Side-chain changes in a minibinder against a DUF3833 protein

The starting design was a three-helix minibinder of 63 residues, modelled with helices 1 and 3 lying against the strands and loops of a DUF3833 domain-containing protein from Pseudomonadota.

Target sequence: MKPADFKNTTPKLVLEEYFSGKTKATGLFEDRFGTVRNQFTIDTTGTWDGNMLTLDEHFLYQNGKTEFRHWEIIKTGENTYSGATEQIIGIALGQTSGNSFYWTYNYKLDVGDKIWEVRFDDWMFLHDNGTLSNKATVYRWGFKIGTVFLSFQKVPA

Starting design: DNEREWAIMEMLFEFVDEFKAGNVSDEERQAMIRIIQNLIEEYRGVDDDFVDYLKYFENFLRQ

The two are predicted to dock like this:
């Protein structure tokens, strides 16, 4: 599955337009063997300055644990982006295509008393009703360990 | 069944972490390779995707 597969799809996703302001996501992590291991919500505040989209993400897990993540995402072309967060290894390179956004990156994932170096393959799809489906596949040493499924919706101001 | 496979995968990740850190003897490495080979035979034809995981771990430990 590649970005070009979606180039003619609608509605057109413009990342900074969708994520400017507040969004809320609800989702889960399903391990490779089909077991749901975790469920969570994300409250996101995005700010667009004409060049950089910043996202402040507040995670709430079903067990009451919280996390915070800050992304800085630079629009590098009409459909291209580069992004970073504290936990990233290197840089995330992404692109929009029709209703989709795709990026991949290496990441330091906190799994309790350990840090796992993983890779995310992260897809987002905008729907006509304004929800954004997000599917992120997680790999460790090239093994798929599971998939994050999220549904975003805009929060009115 | 899925809980056992997940637990095996977690154990393998832990072992590889110790191996990369230099904390695994040759005897321990060979013992783990034999354990993996037995698991491959246990799951062959039962969960072939998991067998592919196990083969990758074995190859990694053999270098």
């Amino acid at each position: 599955m590649k970005p070009a597969d979606f180039k003619n799809t609608t509605p057109k996703l413009v990342l900074e337009e969708y994520f400017s302001g507040k969004t809320k996501a609800t989702g889960l992590f399903e391990d490779r063997f089909g077991t749901v291991r975790n469920q969570f919500t994300i409250d996101t505040t995005g700010t667009w300055d004409g060049n950089m989209l910043t996202l402040d993400e507040h995670f709430l897990y079903q067990n009451g644990k919280t996390e915070f993540r800050h992304w800085e995402i630079i629009k590098t072309g009409e459909n291209t982006y580069s992004g970073a967060t504290e936990q990233i290894i290197g840089i995330a390179l992404g692109q929009t295509s029709g209703n989709s956004f795709y990026w991949t990156y290496n990441y330091k994932l906190d799994v309790g008393d350990k840090i796992w170096e993983v890779r995310f393959d992260d897809w987002m799809f905008l729907h006509d009703n304004g929800t954004l489906s997000n599917k992120a596949t997680v790999y460790r040493w090239g093994f798929k360990i599971g998939t994050v499924f999220l549904s975003f919706q805009k929060v009115p101001a | 069944d899925n809980e056992r496979e997940w637990a095996i995968m977690e154990m393998l990740f832990e072992f590889v972490d110790e191996f990369k850190a230099g904390n695994v003897s040759d005897e321990e490495r060979q013992a783990m390779i034999r354990i993996i080979q037995n698991l491959i035979e246990e799951y062959r034809g039962v969960d072939d995707d998991f067998v592919d995981y196990l083969k990758y771990f074995e190859n990694f430990l053999r270098q």

At one end of the interface, binder residues N2, E5, W6, F50 and Y53 surrounded F33, on a loop of the target. Further along, binder M9, F13, V16, K20, Y56 and F57 met a largely hydrophobic target surface formed by W116, W141, F143 and I145. Salt bridges joined binder E3, E14, D17 and D49 to target R37, K114, R140 and R32, respectively. All structures and outcomes here came from computation, not from experiment.

Variant 1. K20V left computed binding about level with the start, which remained the running best. Valine at this helix 1 position rested on target W141 as lysine had. Binder F13 gained contact with target F143, and binder D17 formed a hydrogen bond to target W141, but these additions brought no clear benefit.

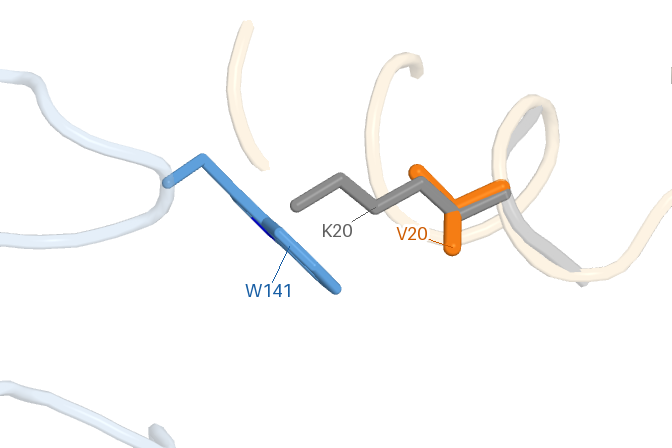
K20V beside target W141, with the old binder laid onto the new pose, the old side chain gray, the new one orange and the target residue blue. Here and below, any dashes link polar atoms that lie close in one sampled model; some don't hold up in repeat predictions, and the text doesn't count them.

Variant 2. E3T ranked worse than the running best. The glutamate, near the beginning of helix 1, had paired with target R37, and with threonine the binder could not be placed reliably. The lost charge may have contributed, as may threonine's β-branched shape, which suits helices poorly.

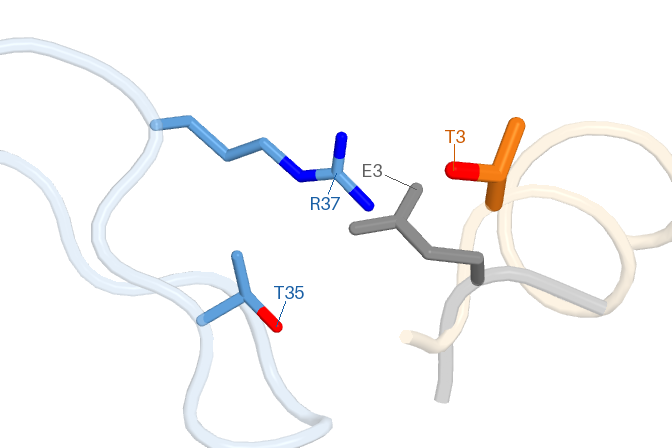
E3T with target T35 and R37.

Variant 3. With K20A, computed binding was essentially unchanged, and the change was not kept. Even alanine reached target W141, and the hydrogen bond from binder D17 to that tryptophan appeared again. Position 20 therefore seemed to need neither lysine's length nor its charge.

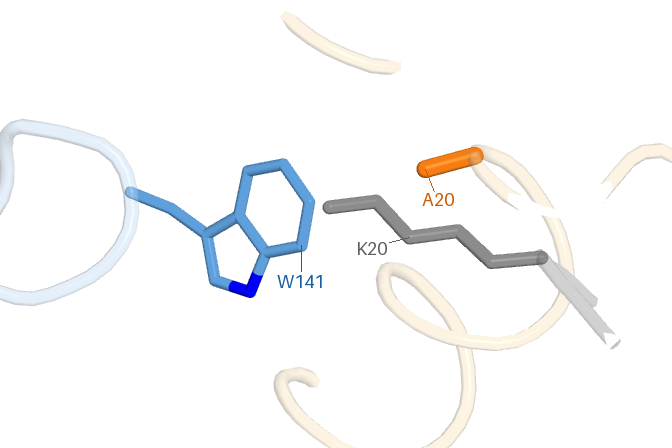
K20A next to target W141.

Variant 4. Y53W ranked about the same as the running best and was set aside. On helix 3, the tyrosine had touched target R32, F33 and F143 and made hydrogen bonds to R32 and the K144 backbone. Tryptophan kept only the F143 contact, and binder F13 left target W141. New contacts may have compensated: binder M9 and F50 reached target F143, and binder D47 paired with target R32.

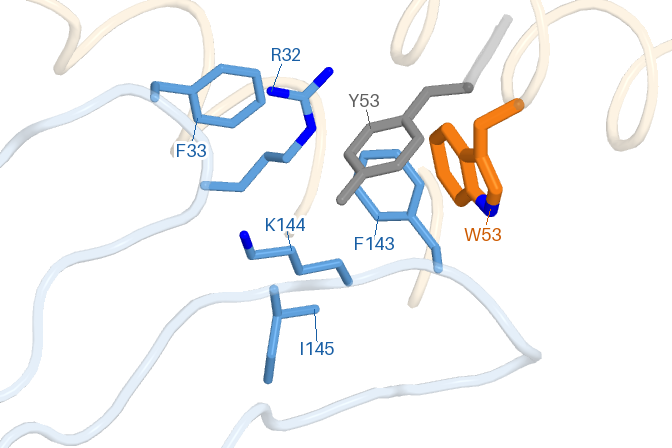
Y53W among target R32, F33, F143, K144 and I145.

Variant 5. E3M+E5I was predicted to diminish binding. These helix 1 glutamates had supplied a salt bridge to target R37 and packing against target F33, respectively. With both made hydrophobic, no dependable arrangement of the complex emerged, and the loss could not be assigned to either change.

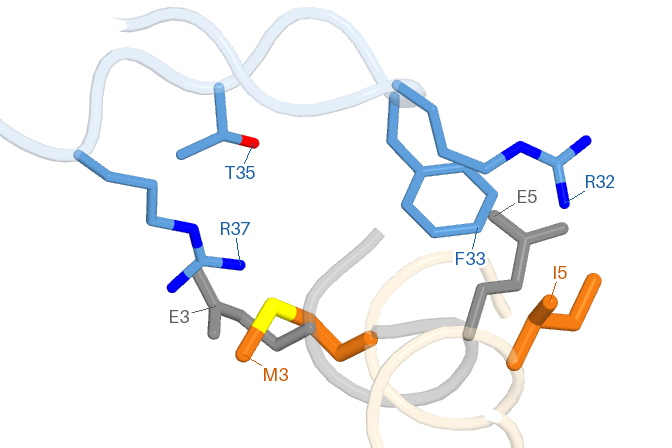
E3M+E5I with target R32, F33, T35 and R37.

Variant 6. D26E made no appreciable difference to computed binding, so the start was still the running best. Position 26 lay on helix 2, where neither acid made lasting contact with the target. Lengthening such a side chain by one carbon while keeping its charge would be expected to do little.

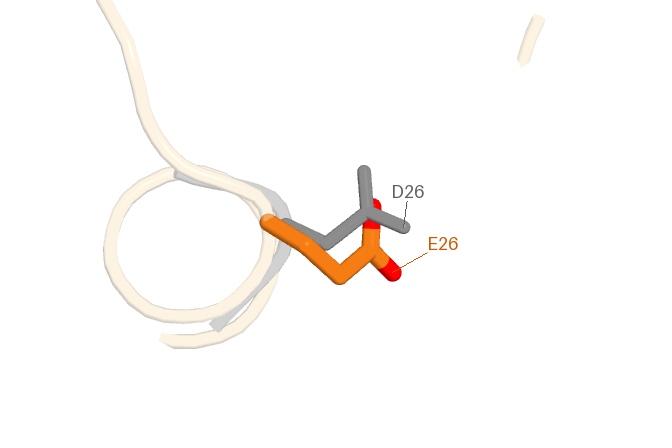
D26E, with no target residue near enough to be drawn.

Variant 7. With K20A+Y56S, computed binding went up sharply, and this became the running best. Binder A20 still touched target W141, and serine, like tyrosine before it on helix 3, touched target F143. Binder F13 and F60 now also reached F143, while binder D17 hydrogen-bonded to W141. Since K20A alone had been neutral, the gain probably came from Y56S, by itself or in combination. Removing the bulky ring may have let target F143 settle among the neighbouring binder side chains.

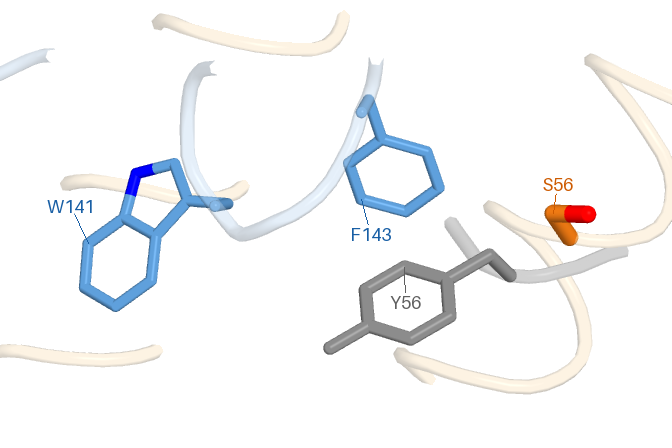
Y56S with target W141 and F143.

Variant 8. W6E made the design far less likely to bind, by the model. The helix 1 tryptophan had spread across target D31, F33 and R37, whereas the glutamate variant had no well-defined placement. Losing that broad ring probably mattered, and a negative charge near target D31 may have added repulsion.

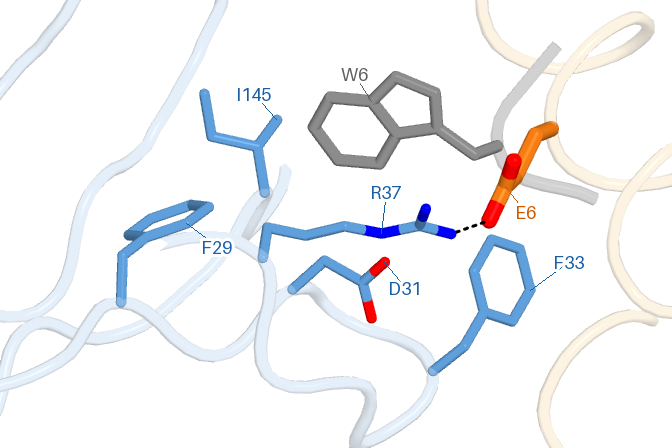
W6E among target F29, D31, F33, R37 and I145.

Variant 9. Computed binding went down with D49A. The aspartate on helix 3 had formed a salt bridge with target R32, while alanine made no persistent contact. This suggested that the charge pair helped hold helix 3 against that target loop.

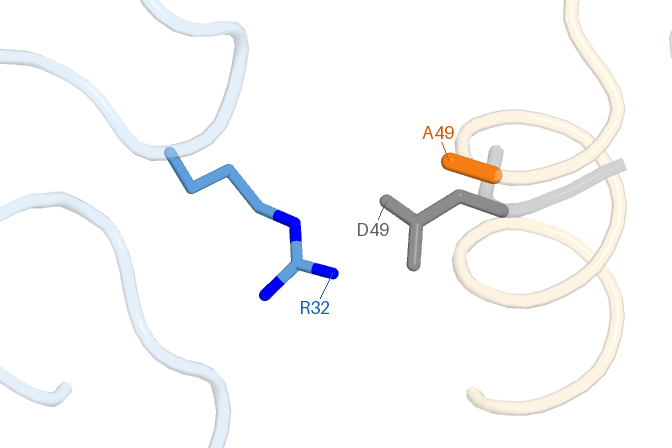
D49A beside target R32.

Variant 10. S56I+F60V ranked far worse than the running best. Both helix 3 positions had lain against target F143, and afterwards the binder's position was uncertain. Isoleucine may have crowded the space that serine had opened, or valine may have been too short to replace the ring, but the two effects were not separated.

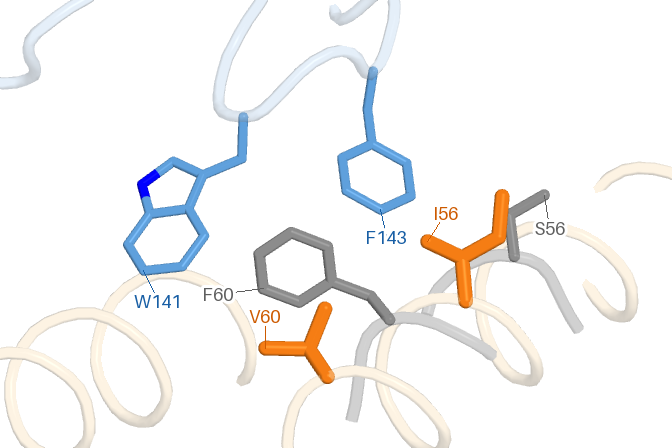
S56I+F60V with target W141 and F143.

Variant 11. N2L+M9L was predicted to diminish binding greatly. On helix 1, L2 still touched target F33 but lacked asparagine's hydrogen bonds to the F33 backbone and to target T35. Position 9 kept target F33 while trading I145 for R32, and binder Y53 lost contact with F33. The missing hydrogen bonds, the altered packing or both could have been responsible.

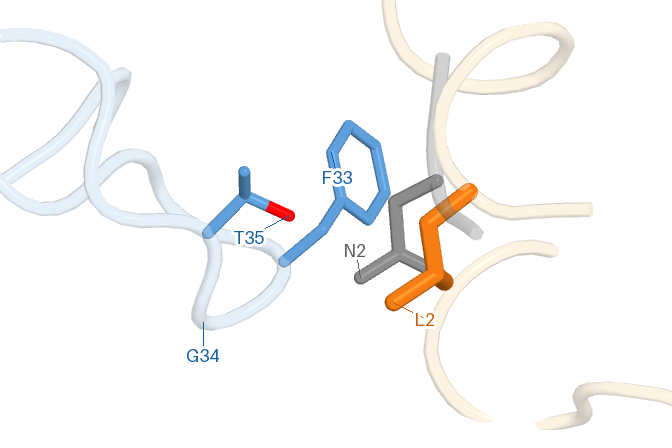
N2L near target F33, G34 and T35.

Variant 12. F57G sent computed binding steeply down. In the running best, this helix 3 phenylalanine rested against target F143, whereas glycine only grazed target W141. Contacts shifted elsewhere too: binder M9 moved from target F33 to F143, binder Y53 reached W141, binder F13 left F143, and binder D17 lost its hydrogen bond to W141. Glycine probably left a cavity and may also have loosened the helix.

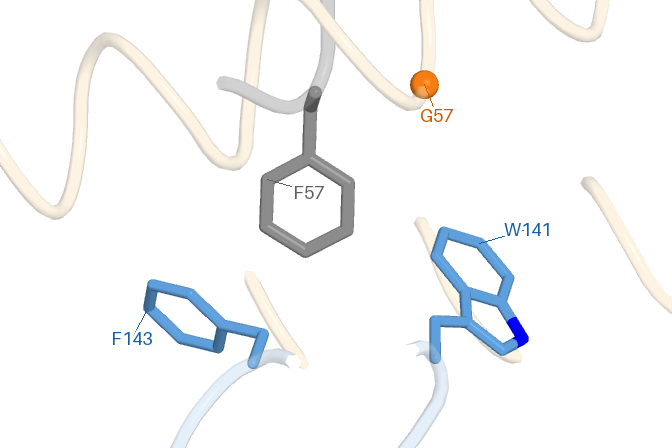
F57G with target W141 and F143.

Variant 13. W6V also ranked far worse. With valine in place of the ring that had covered target D31, F33 and R37, the model found no convincing fit. Taken with W6E, this suggested that position 6 needed a large surface and that being hydrophobic was not enough.

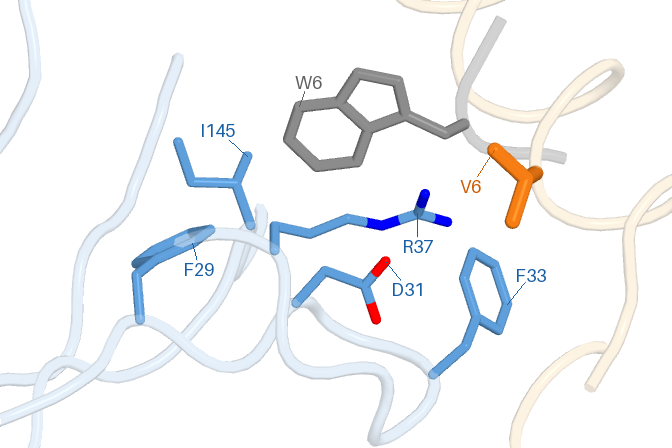
W6V among target F29, D31, F33, R37 and I145.

Variant 14. By the model, M9F+F60E was much less likely to bind. Binder M9 had contacted target F33 and I145, and binder F60 had contacted target F143, but the new complex was too uncertain to interpret. A rigid ring might have fitted badly where flexible methionine had sat, or a charge might have been unfavorable beside F143. Neither change was tested alone.

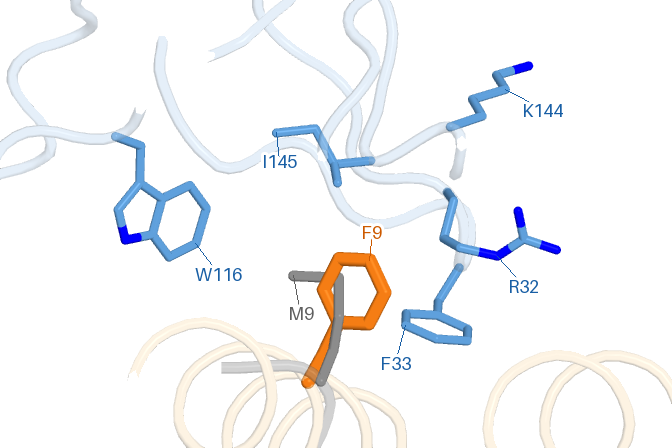
M9F with target R32, F33, W116, K144 and I145.

Variant 15. E3P left computed binding about where it was and was not carried forward. Proline gave up the salt bridge to target R37 and made no stable contact instead, so that bridge appeared dispensable, at least in this running best. Proline is often tolerated in the first turn of a helix, which may explain the contrast with E3T. The contacts alone did not.

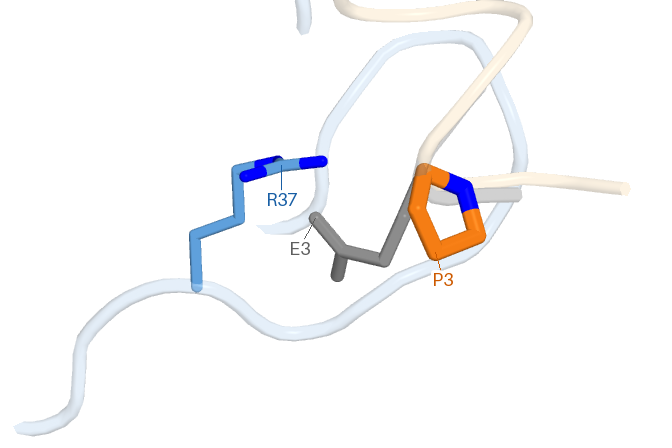
E3P beside target R37.

Variant 16. F13L was predicted to boost binding and joined the running best. In the middle of helix 1, phenylalanine had touched target R140, W141, F143 and I145. Leucine kept R140 and F143, released the other two and reached target W116, while binder W6 picked up I145. The smaller hydrophobic side chain may have let the helix sit more snugly.

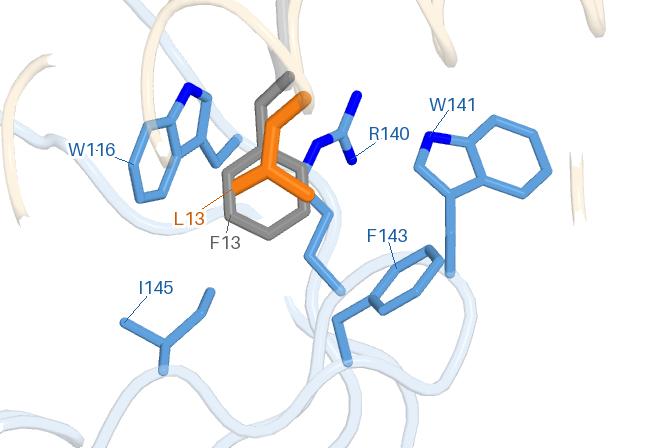
F13L among target W116, R140, W141, F143 and I145.

Variant 17. With V16W, computed binding went down markedly. The helix 1 valine had sat against target W141, and the tryptophan variant adopted no trustworthy binding position. There was probably too little room for so large a ring.

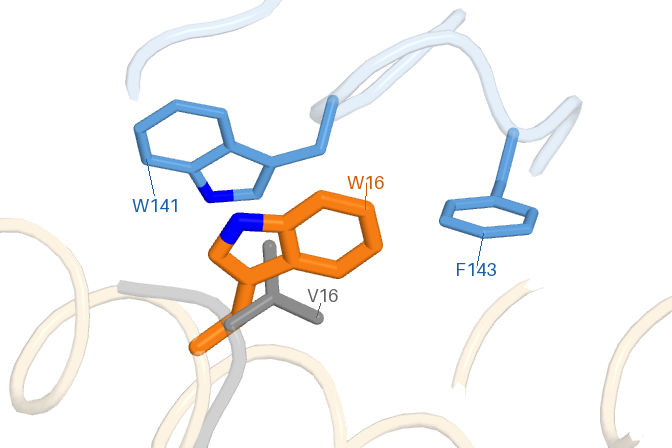
V16W with target W141 and F143.

Variant 18. E5K ranked better and became the running best. Lysine on helix 1 lay against target F33 just as glutamate had, so the contacts did not explain the gain. A positive charge can interact favorably with an aromatic ring, and it might also have eased repulsion within this acidic helix.

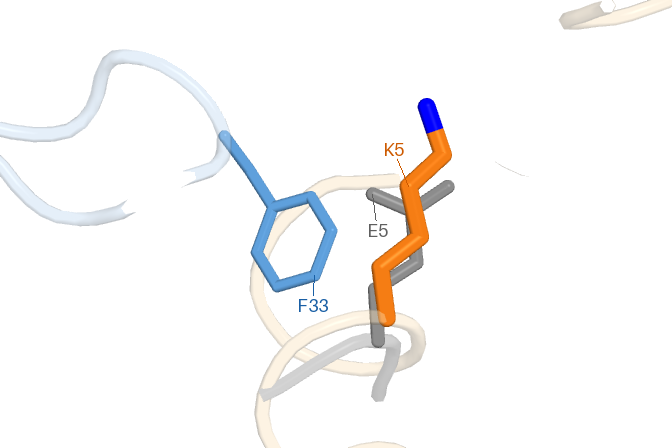
E5K next to target F33.

The best design overall carried E5K+F13L+K20A+Y56S. It ranked far better than the start, and its interface was predicted with confidence.

Final design: DNERKWAIMEMLLEFVDEFAAGNVSDEERQAMIRIIQNLIEEYRGVDDDFVDYLKSFENFLRQ

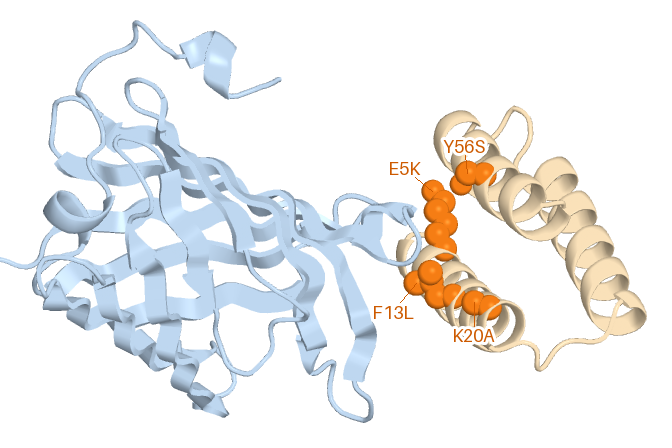
The whole final complex, with the target pale blue, the binder pale orange and the side chains that differ from the start as orange spheres.

Taken together, the predictions favored a binder that enclosed the target's aromatic residues with side chains of suitable size. Around target F33, they favored a broad tryptophan at binder position 6, and lysine over glutamate at 5. The binder's hydrogen-bonding N2 and flexible M9 seemed worth keeping, although they were altered only in paired changes. Around target W141 and F143, the preferred binder had leucine at 13, compact valine at 16, small serine at 56 and phenylalanine at 57 and 60, with the evidence for 56 and 60 also coming from pairs.

Among the salt bridges, binder D49 with target R32 had the clearest support. Binder E14 and D17 stayed paired with target K114 and R140 but were never varied. Binder positions 20, 26 and 53 tolerated the changes tried, and position 3 accepted proline, though not threonine in the starting design. The changes to avoid, by the model, were shrinking the binder's aromatic side chains at 6 or 57, adding bulk at 16 and removing the acid at 49.